# Reading a nanobody interface on an SMI1/KNR4 family protein

The target, an SMI1/KNR4 family protein from Actinomycetes: MTTPNTDPAARIREIFAGAVSDGLRADSVRGASDAEIDGWAAEQGARAVPEAVREVLRLIGRDHGLWLAGSSLGVGAVQRDAKNHLLATLTTMNDPLEDPEGALVLVEHQSYTFHVVDGAKTDLPDPPVWLVTEGEGAEEQWESVSSWFRAITPDVARYRERLEVMQELGRRRIPDWAQYIEPR

The starting nanobody: QVQLQESGGGLVQAGGSLRLSCAASGNIISNKPVGWYRQAPGKEREFVASISALGSTYYADSVKGRFTISRDNAKNTVYLQMNSLKPEDTAVYYCAVPRRYVGGFEEEYYYWGQGTQVTVSS

Predicted starting complex, target first:
């Protein structure tokens, strides 16, 4: 068996750089320090922080900008309450997580949808990510954190196209997300 | 296919009250989170309030203390009680049930109702 390049931090940085190249303002996000990331994970009861998760949070962990705008993502926004909401939600379904107590909640959307790394997998460098949704259940939606990050990375060109159409029709209403995108 | 139906909109004087209802075909509301959103002419749709399947409630700052979201699982219905209404509350109000939240534009990640018009006169 051959071992391809398995540097998930490099993959994460490459995805981020692509968004910036497409017109995302680099200063629209703010990364978290390693100390902040470690404290965040410990507060959730996680045994470790996957390398891929750490790199995402180093890039956008204090202020996630256009990434899932309107959701809680990162070390300041996703705190113990989000973990408690996840645990309560899991009691309403057949919980497939091996270690829910040690799980890392990456994203919480309005207390009903969570993106989660199973606590049993936090020592892997690029573990799968679960999508947990009230009333729908839980599924291993992304095979890795890096594929998850690619999937949630905003399609900046699409946002620019929408903004251009809005500007052509009038400039009375600039959406809040326009602040994250380089002007033309 | 999910079908959501809002009712209870209408014309009301400033300071008045209205109660909106959101009902769904089947039992889709009874064990799922439900949100209320509104859209005024020329503005983007904005979050108003939500209630989780477990009963937790969340409100936009602009409506806190004036609006109350609640659910009646026996009737498969979610309500938005709107008190102390202001002209700024004039909008089409939509109920929404999440389908999948993975990023992108908000309208792509919910099942939406057809909306009910609320008009608050000064």
């Amino acid at each position: 068996m051959t071992t391809p390049n398995t540097d998930p931090a490099a993959r994460i940085r490459e995805i981020f750089a692509g968004a910036v190249s497409d017109g995302l303002r680099a200063d629209s996000v703010r990364g978290a320090s390693d100390a902040e990331i470690d404290g965040w994970a410990a507060e959730q009861g996680a045994r470790a922080v996957p390398e891929a998760v750490r790199e995402v949070l180093r890039l956008i962990g204090r202020d996630h900008g256009l990434w899932l705008a309107g959701s809680s993502l990162g070390v300041g926004a996703v705190q113990r309450d989000a973990k408690n909401h996840l645990l309560a939600t899991l009691t309403t379904m057949n919980d497939p997580l091996e270690d829910p107590e040690g799980a890392l909640v990456l994203v919480e959307h309005q207390s009903y949808t969570f993106h989660v790394v199973d606590g049993a997998k936090t020592d892997l460098p690029d573990p799968p990510v679960w999508l947990v949704t009230e009333g729908e259940g839980a599924e291993e939606q992304w095979e890795s954190v890096s594929s998850w990050f690619r999937a949630i990375t905003p399609d900046v060109a699409r946002y620019r196209e929408r903004l251009e159409v809005m500007q052509e029709l009038g400039r009375r209403r600039i959406p809040d997300w326009a602040q994250y995108i380089e002007p033309r | 296919q999910v079908q959501l139906q809002e009712s209870g909109g209408g014309l009301v004087q400033a300071g008045g009250s209205l109660r909106l209802s959101c009902a769904a075909s089947g039992n889709i509301i009874s064990n799922k989170p439900v949100g209320w959103y509104r859209q005024a002419p020329g503005k983007e749709r904005e979050f108003v309030a939500s209630i989780s399947a477990l009963g937790s409630t969340y409100y936009a700052d602009s409506v806190k203390g004036r609006f109350t979201i609640s659910r009646d699982n026996a009737k498969n219905t979610v309500y938005l009680q709107m008190n102390s209404l202001k002209p700024e509350d004039t909008a089409v109000y939509y109920c929404a049930v999440p389908r999948r939240y993975v990023g992108g534009f908000e309208e792509e990640y919910y099942y939406w109702g057809q909306g009910t018009q609320v008009t608050v006169s000064s």

The site combines strands, loops and helices. The binder's CDR1 and CDR2 meet target residues Ser111, Tyr112 and Glu134 to Glu136, while CDR3 reaches from the target's His109 to its helical Arg158, Tyr159 and Arg162. Numbering is sequential along each chain, not by an antibody scheme.

All structures and binding effects here are computed, not measured. Each mutant is made from, and compared with, the best design so far, called the template.

## 1. Glutamine in place of Tyr101

The predicted binding call for this CDR3 replacement is no change. Tyrosine rests against target Leu68 and His109, and its backbone hydrogen-bonds to His115. Glutamine exchanges these for a hydrogen bond to target Ser71, apparently an even trade.

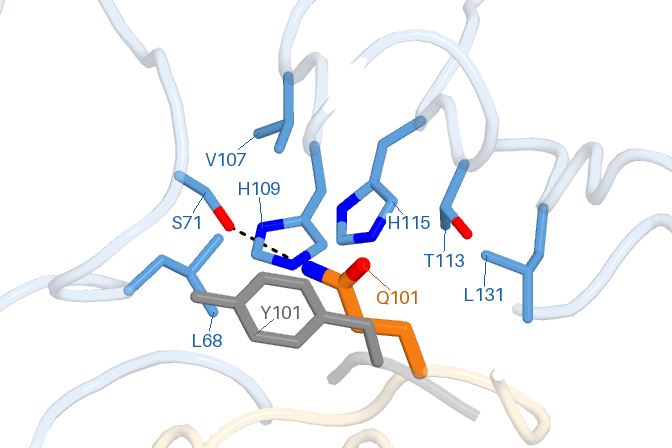
Glutamine (orange) replaces binder Tyr101 (gray) near Leu68, Ser71, His109 and His115 of the target (blue). Throughout, dashed lines are the polar contacts of just the one model drawn; the text counts only contacts that most of the models share.

## 2. Tryptophan in place of Tyr101

Tryptophan renders the binder neither more nor less potent in the model. The larger ring spreads over target Leu68, Ser71, Val107, His109, Thr113 and His115, and binder Leu54 reaches target Thr92. The backbone hydrogen bond goes, however, and broader contact brings no net benefit.

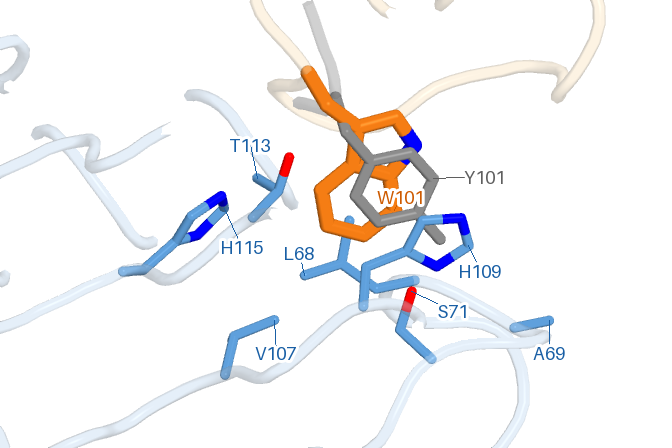
Tryptophan at binder position 101, with target Leu68, Val107, His109 and His115.

## 3. Histidine in place of Tyr58

This CDR2 replacement leaves predicted affinity as is. Tyrosine hydrogen-bonds to target Ser111, whereas the shorter histidine finds no stable partner. That bond seems to contribute little in this template.

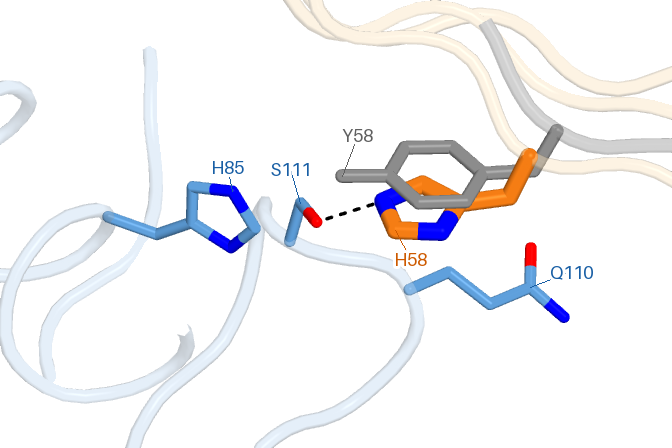
Histidine at binder position 58, with target His85, Gln110 and Ser111.

## 4. Phenylalanine in place of Gly103

The computed call is no change. Glycine only grazes target Leu68, while phenylalanine settles against it and the binder shifts. Binder Arg100 gains a salt bridge to target Glu136, and Tyr101 gains contacts with target Leu131 and Gln141, but CDR1 loses packing on Gly135 and Glu134. The effects may cancel.

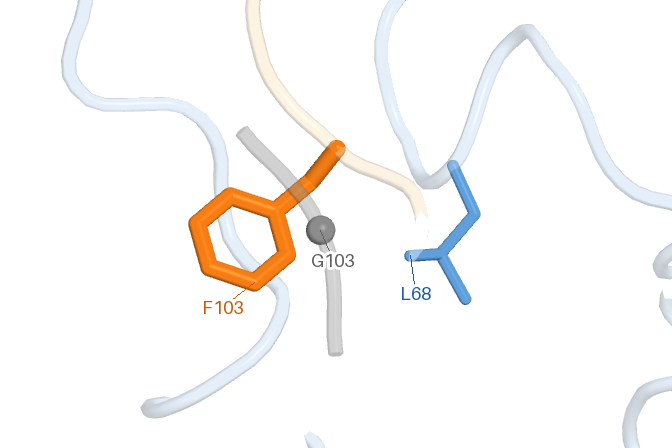
Phenylalanine at binder position 103, with target Leu68.

## 5. Aspartate in place of Gly103

Aspartate renders the binder less potent in the prediction. No reliable pose emerges, so the explanation is tentative: a carboxylate beside the target's nonpolar Leu68 would shed water with little in return.

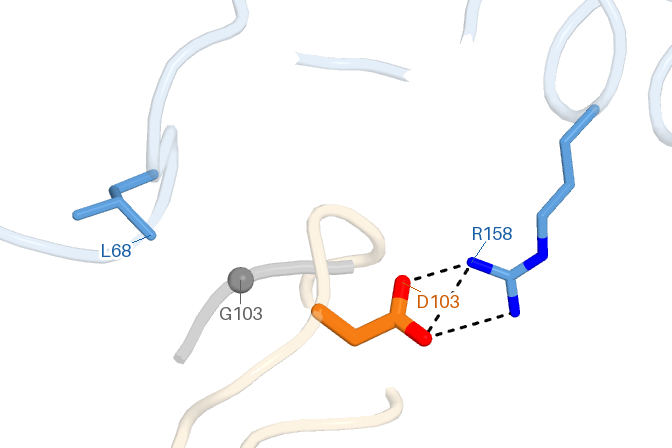
Aspartate at binder position 103, with target Leu68 and Arg158.

## 6. Methionine in place of Tyr101 and leucine in place of Gly103

Together these leave modelled affinity about where it was. Methionine gives up tyrosine's contacts for target Trp142, and leucine fills space against target Leu68 and Ile152. As with phenylalanine at 103, the binder shifts, Arg100 pairs with target Glu136, and CDR1 loses packing.

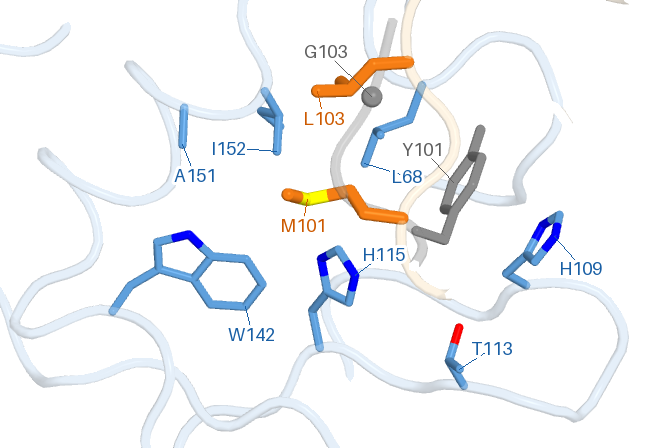
Methionine at binder position 101 and leucine at 103, with target Leu68, Trp142 and Ile152.

## 7. Glycine in place of Lys32 and glutamine in place of Tyr58

The predicted call for the pair is no change. Glycine cannot make lysine's salt bridge to target Glu136, and glutamine removes the tyrosine that bonds to target Ser111. The mutant has no dependable pose, so this is weak evidence that either contact is expendable.

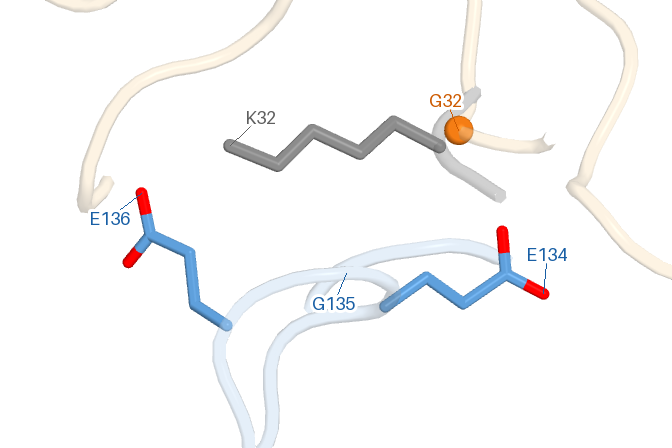
Glycine at binder position 32, with target Glu134, Gly135 and Glu136.

## 8. Alanine in place of Pro33

Alanine renders the binder far more potent in the model, and this mutant becomes the template. Proline touches target Tyr112 and Glu134; alanine keeps only Tyr112, and binder Lys32 leaves target Gly135. The new contacts are in CDR2: Ser50 hydrogen-bonds to target Gln110, Ser52 meets Ser111, and Leu54 meets Thr92. Removing the rigid proline ring plausibly lets the neighbouring loop sit closer.

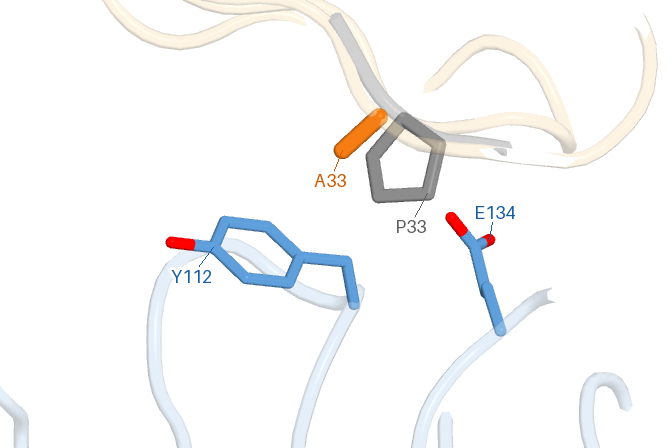
Alanine at binder position 33, with target Tyr112 and Glu134.

## 9. Leucine in place of Tyr58

Leucine sharply weakens predicted affinity. In this template, tyrosine lies against target Gln110 and Ser111 and hydrogen-bonds to the latter, while leucine merely brushes Gln110. Binder Tyr37 gains a bond to Gln110, but binder Ser50 and Asn31 lose theirs to Gln110 and Gly135. Histidine was tolerated earlier, so this position may matter more once CDR2 is engaged.

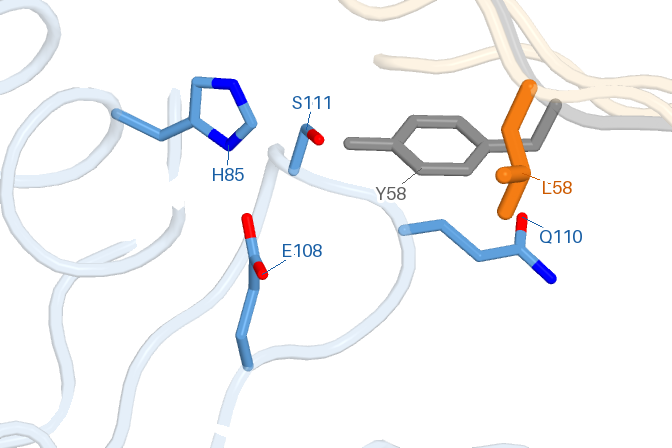
Leucine at binder position 58, with target Gln110 and Ser111.

## 10. Isoleucine in place of Leu54

The computed call is a large loss. Leucine nestles against Ala88 and Thr92 on a target helix, and the mutant cannot be placed with confidence. Isoleucine is similarly hydrophobic but branches next to the backbone, which may not suit this CDR2 position.

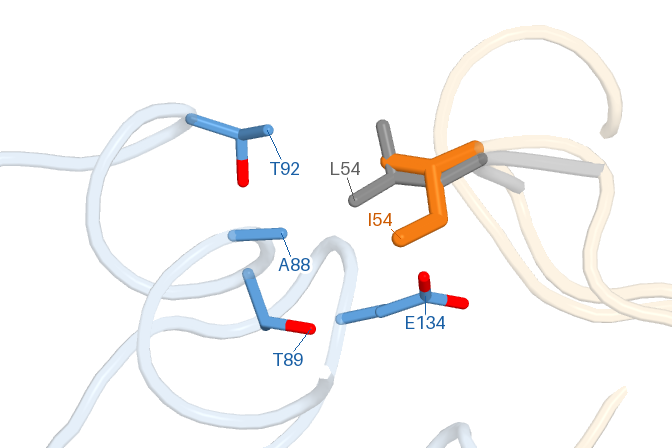
Isoleucine at binder position 54, with target Ala88 and Thr92.

## 11. Valine in place of Leu54

Valine renders the binder far less potent in the prediction. Again no trustworthy pose appears. Valine shares isoleucine's early branch and is shorter, which suggests that contact with target Ala88 and Thr92 depends on leucine's shape.

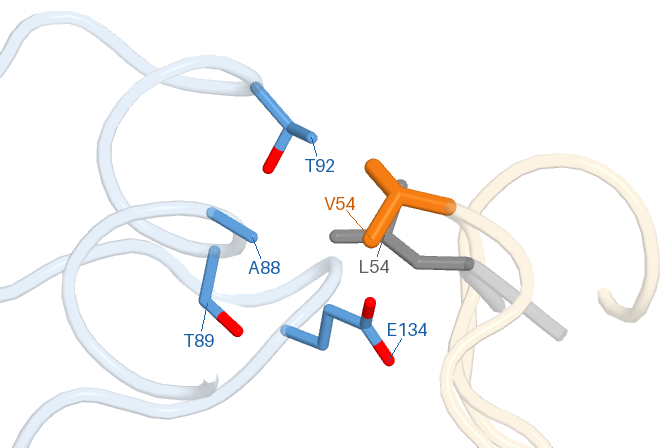
Valine at binder position 54, with target Ala88, Thr89 and Thr92.

## 12. Isoleucine in place of Tyr101

Isoleucine improves predicted affinity and is carried into the template. It preserves tyrosine's packing on target His109 and Thr113 and the backbone bond to His115. Binder Tyr109 now touches target His109 and hydrogen-bonds to the backbone of Ala69. A compact side chain may make room while holding the backbone bond that glutamine, tryptophan and methionine lost in an earlier template.

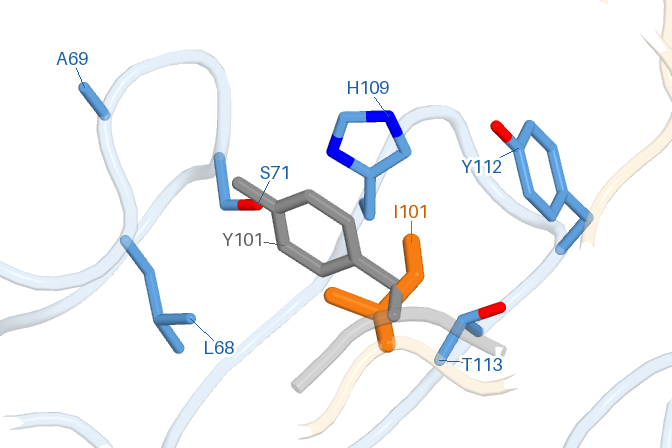
Isoleucine at binder position 101, with target Ala69, His109 and Thr113.

## 13. Leucine in place of Pro98

The modelled call for this CDR3 replacement is a loss. Leucine extends proline's contact with target Tyr112 to His109 and Thr113, and binder Tyr37 and Ser52 gain contacts. Yet binder Ala53 loses its backbone bond to target Glu134, Leu54 leaves Ala88, and framework Glu44 leaves Met166. These distant losses may outweigh the local gain.

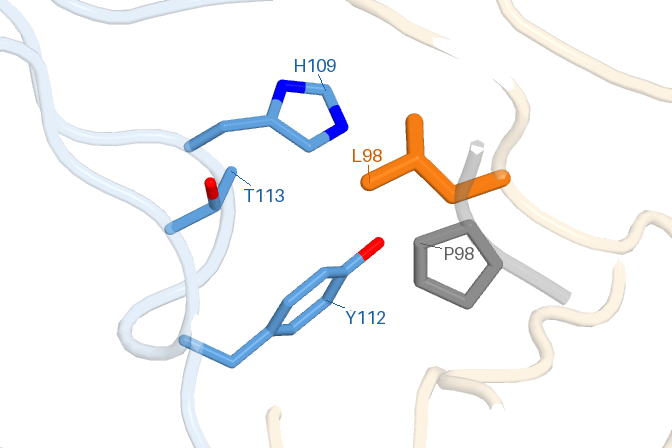
Leucine at binder position 98, with target His109, Tyr112 and Thr113.

## 14. Tyrosine in place of Lys32 and leucine in place of Pro98

The pair renders the binder more potent in the model, and both replacements enter the template. Tyrosine trades lysine's salt bridge to target Glu136 for packing and a hydrogen bond at the backbone of Gly135. Leucine, like proline, touches only target Tyr112. Binder Arg99 takes up Glu136 and bonds through its backbone to Tyr112, although Arg100 loses its bond to target Gln141 and binder Tyr109 loses its recent contacts.

Since leucine alone is unfavorable, tyrosine makes the difference here. Whether it would help with Pro98 retained is untested.

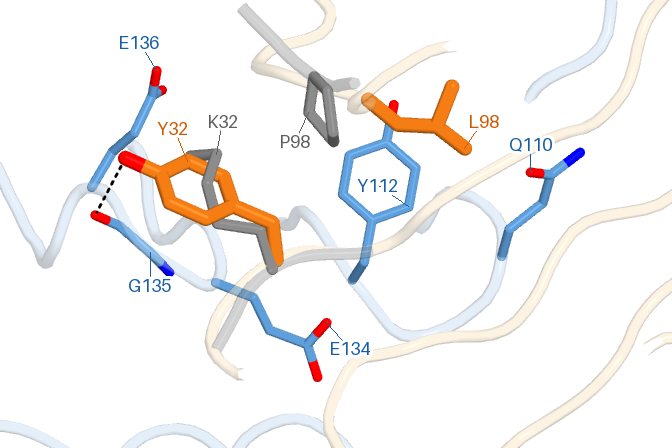
Tyrosine at binder position 32 and leucine at 98, with target Tyr112, Gly135 and Glu136.

## 15. Leucine in place of Asn31

This CDR1 replacement greatly weakens computed affinity. Both residues make the same backbone-to-backbone hydrogen bond with target Gly135, so the contacts do not account for the drop.

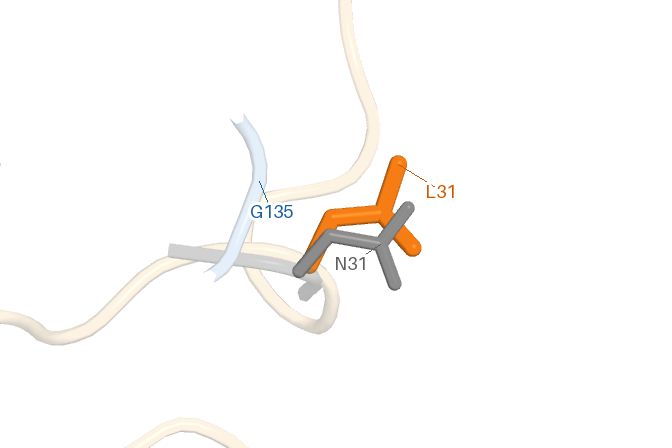
Leucine at binder position 31, with target Gly135.

## 16. Arginine in place of Tyr32

The predicted call is a loss. Arginine abandons tyrosine's hold on target Gly135 and pairs with Glu136, while binder Arg99 and Arg100 lose their salt bridges to that glutamate. A positive charge at 32, as with the original lysine, seems to compete with CDR3 for the same partner.

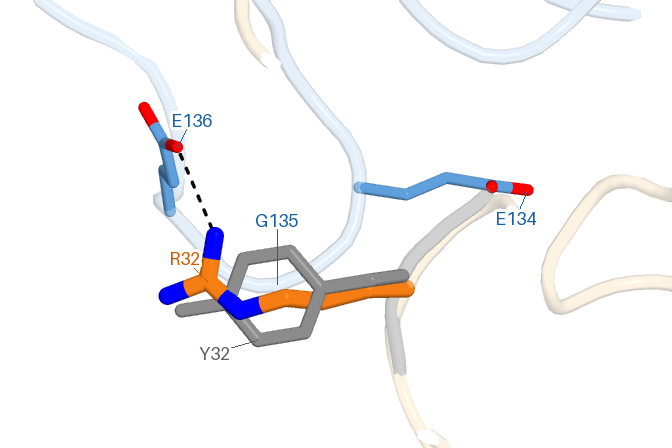
Arginine at binder position 32, with target Gly135 and Glu136.

## 17. Tryptophan in place of Tyr58

Tryptophan renders the binder neither more nor less potent in the model, so tyrosine stays. It keeps the packing on target Gln110 and Ser111 and the bond to Ser111, adding one to the Gln110 backbone. A large aromatic with a hydrogen-bonding group appears to be enough.

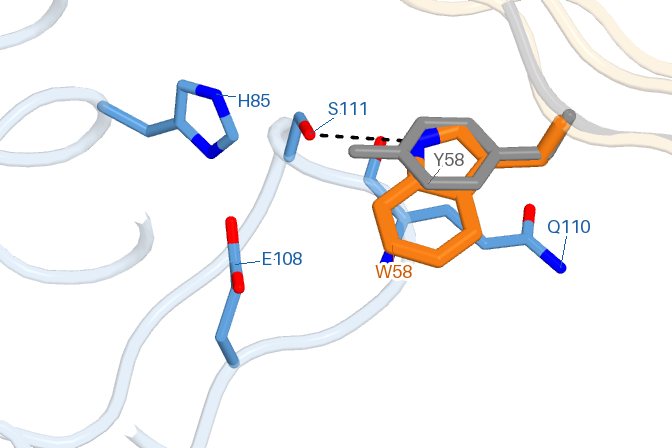
Tryptophan at binder position 58, with target Gln110 and Ser111.

## The resulting design

The best design is mutant 14, carrying Tyr32, Ala33, Leu98 and Ile101. It is predicted to bind far better than the start, with a confidently modelled interface.

Its sequence: QVQLQESGGGLVQAGGSLRLSCAASGNIISNYAVGWYRQAPGKEREFVASISALGSTYYADSVKGRFTISRDNAKNTVYLQMNSLKPEDTAVYYCAVLRRIVGGFEEEYYYWGQGTQVTVSS

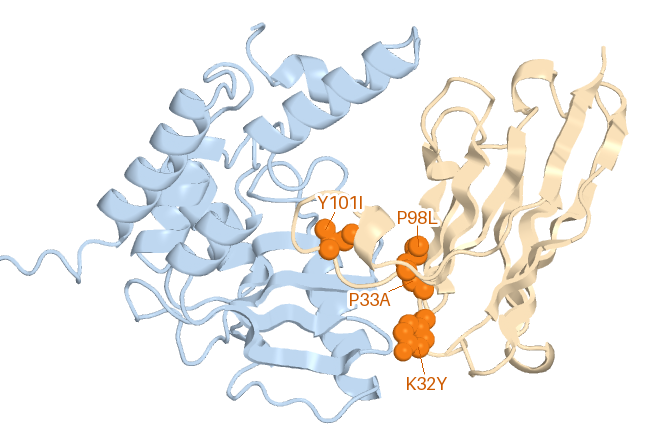
The final complex, with the target pale blue, the binder pale orange and the changed side chains as orange spheres.

## What this target wants

In CDR1, the predictions favor asparagine at 31, tyrosine at 32 against target Gly135, and a small alanine at 33 against Tyr112. In CDR2, they favor leucine at 54 for target Ala88 and Thr92, and tyrosine or tryptophan at 58 for Gln110 and Ser111. In CDR3, they favor isoleucine at 101, with leucine at 98 supported only alongside Tyr32.

Other modelled contacts are never tested by replacement. Binder Arg99 and Arg100 pair with target Glu136, while binder Glu44, Glu107 and Glu108 meet the target's Arg158 and Arg162. Binder Val102 covers target Trp142, and Phe105 lies on the helix around Tyr159.

The predictions argue against proline at 33, isoleucine or valine at 54, leucine at 31 or 58, aspartate at 103, and a positive charge at 32 that competes for target Glu136. Added bulk at 101 or 103 brings no predicted benefit.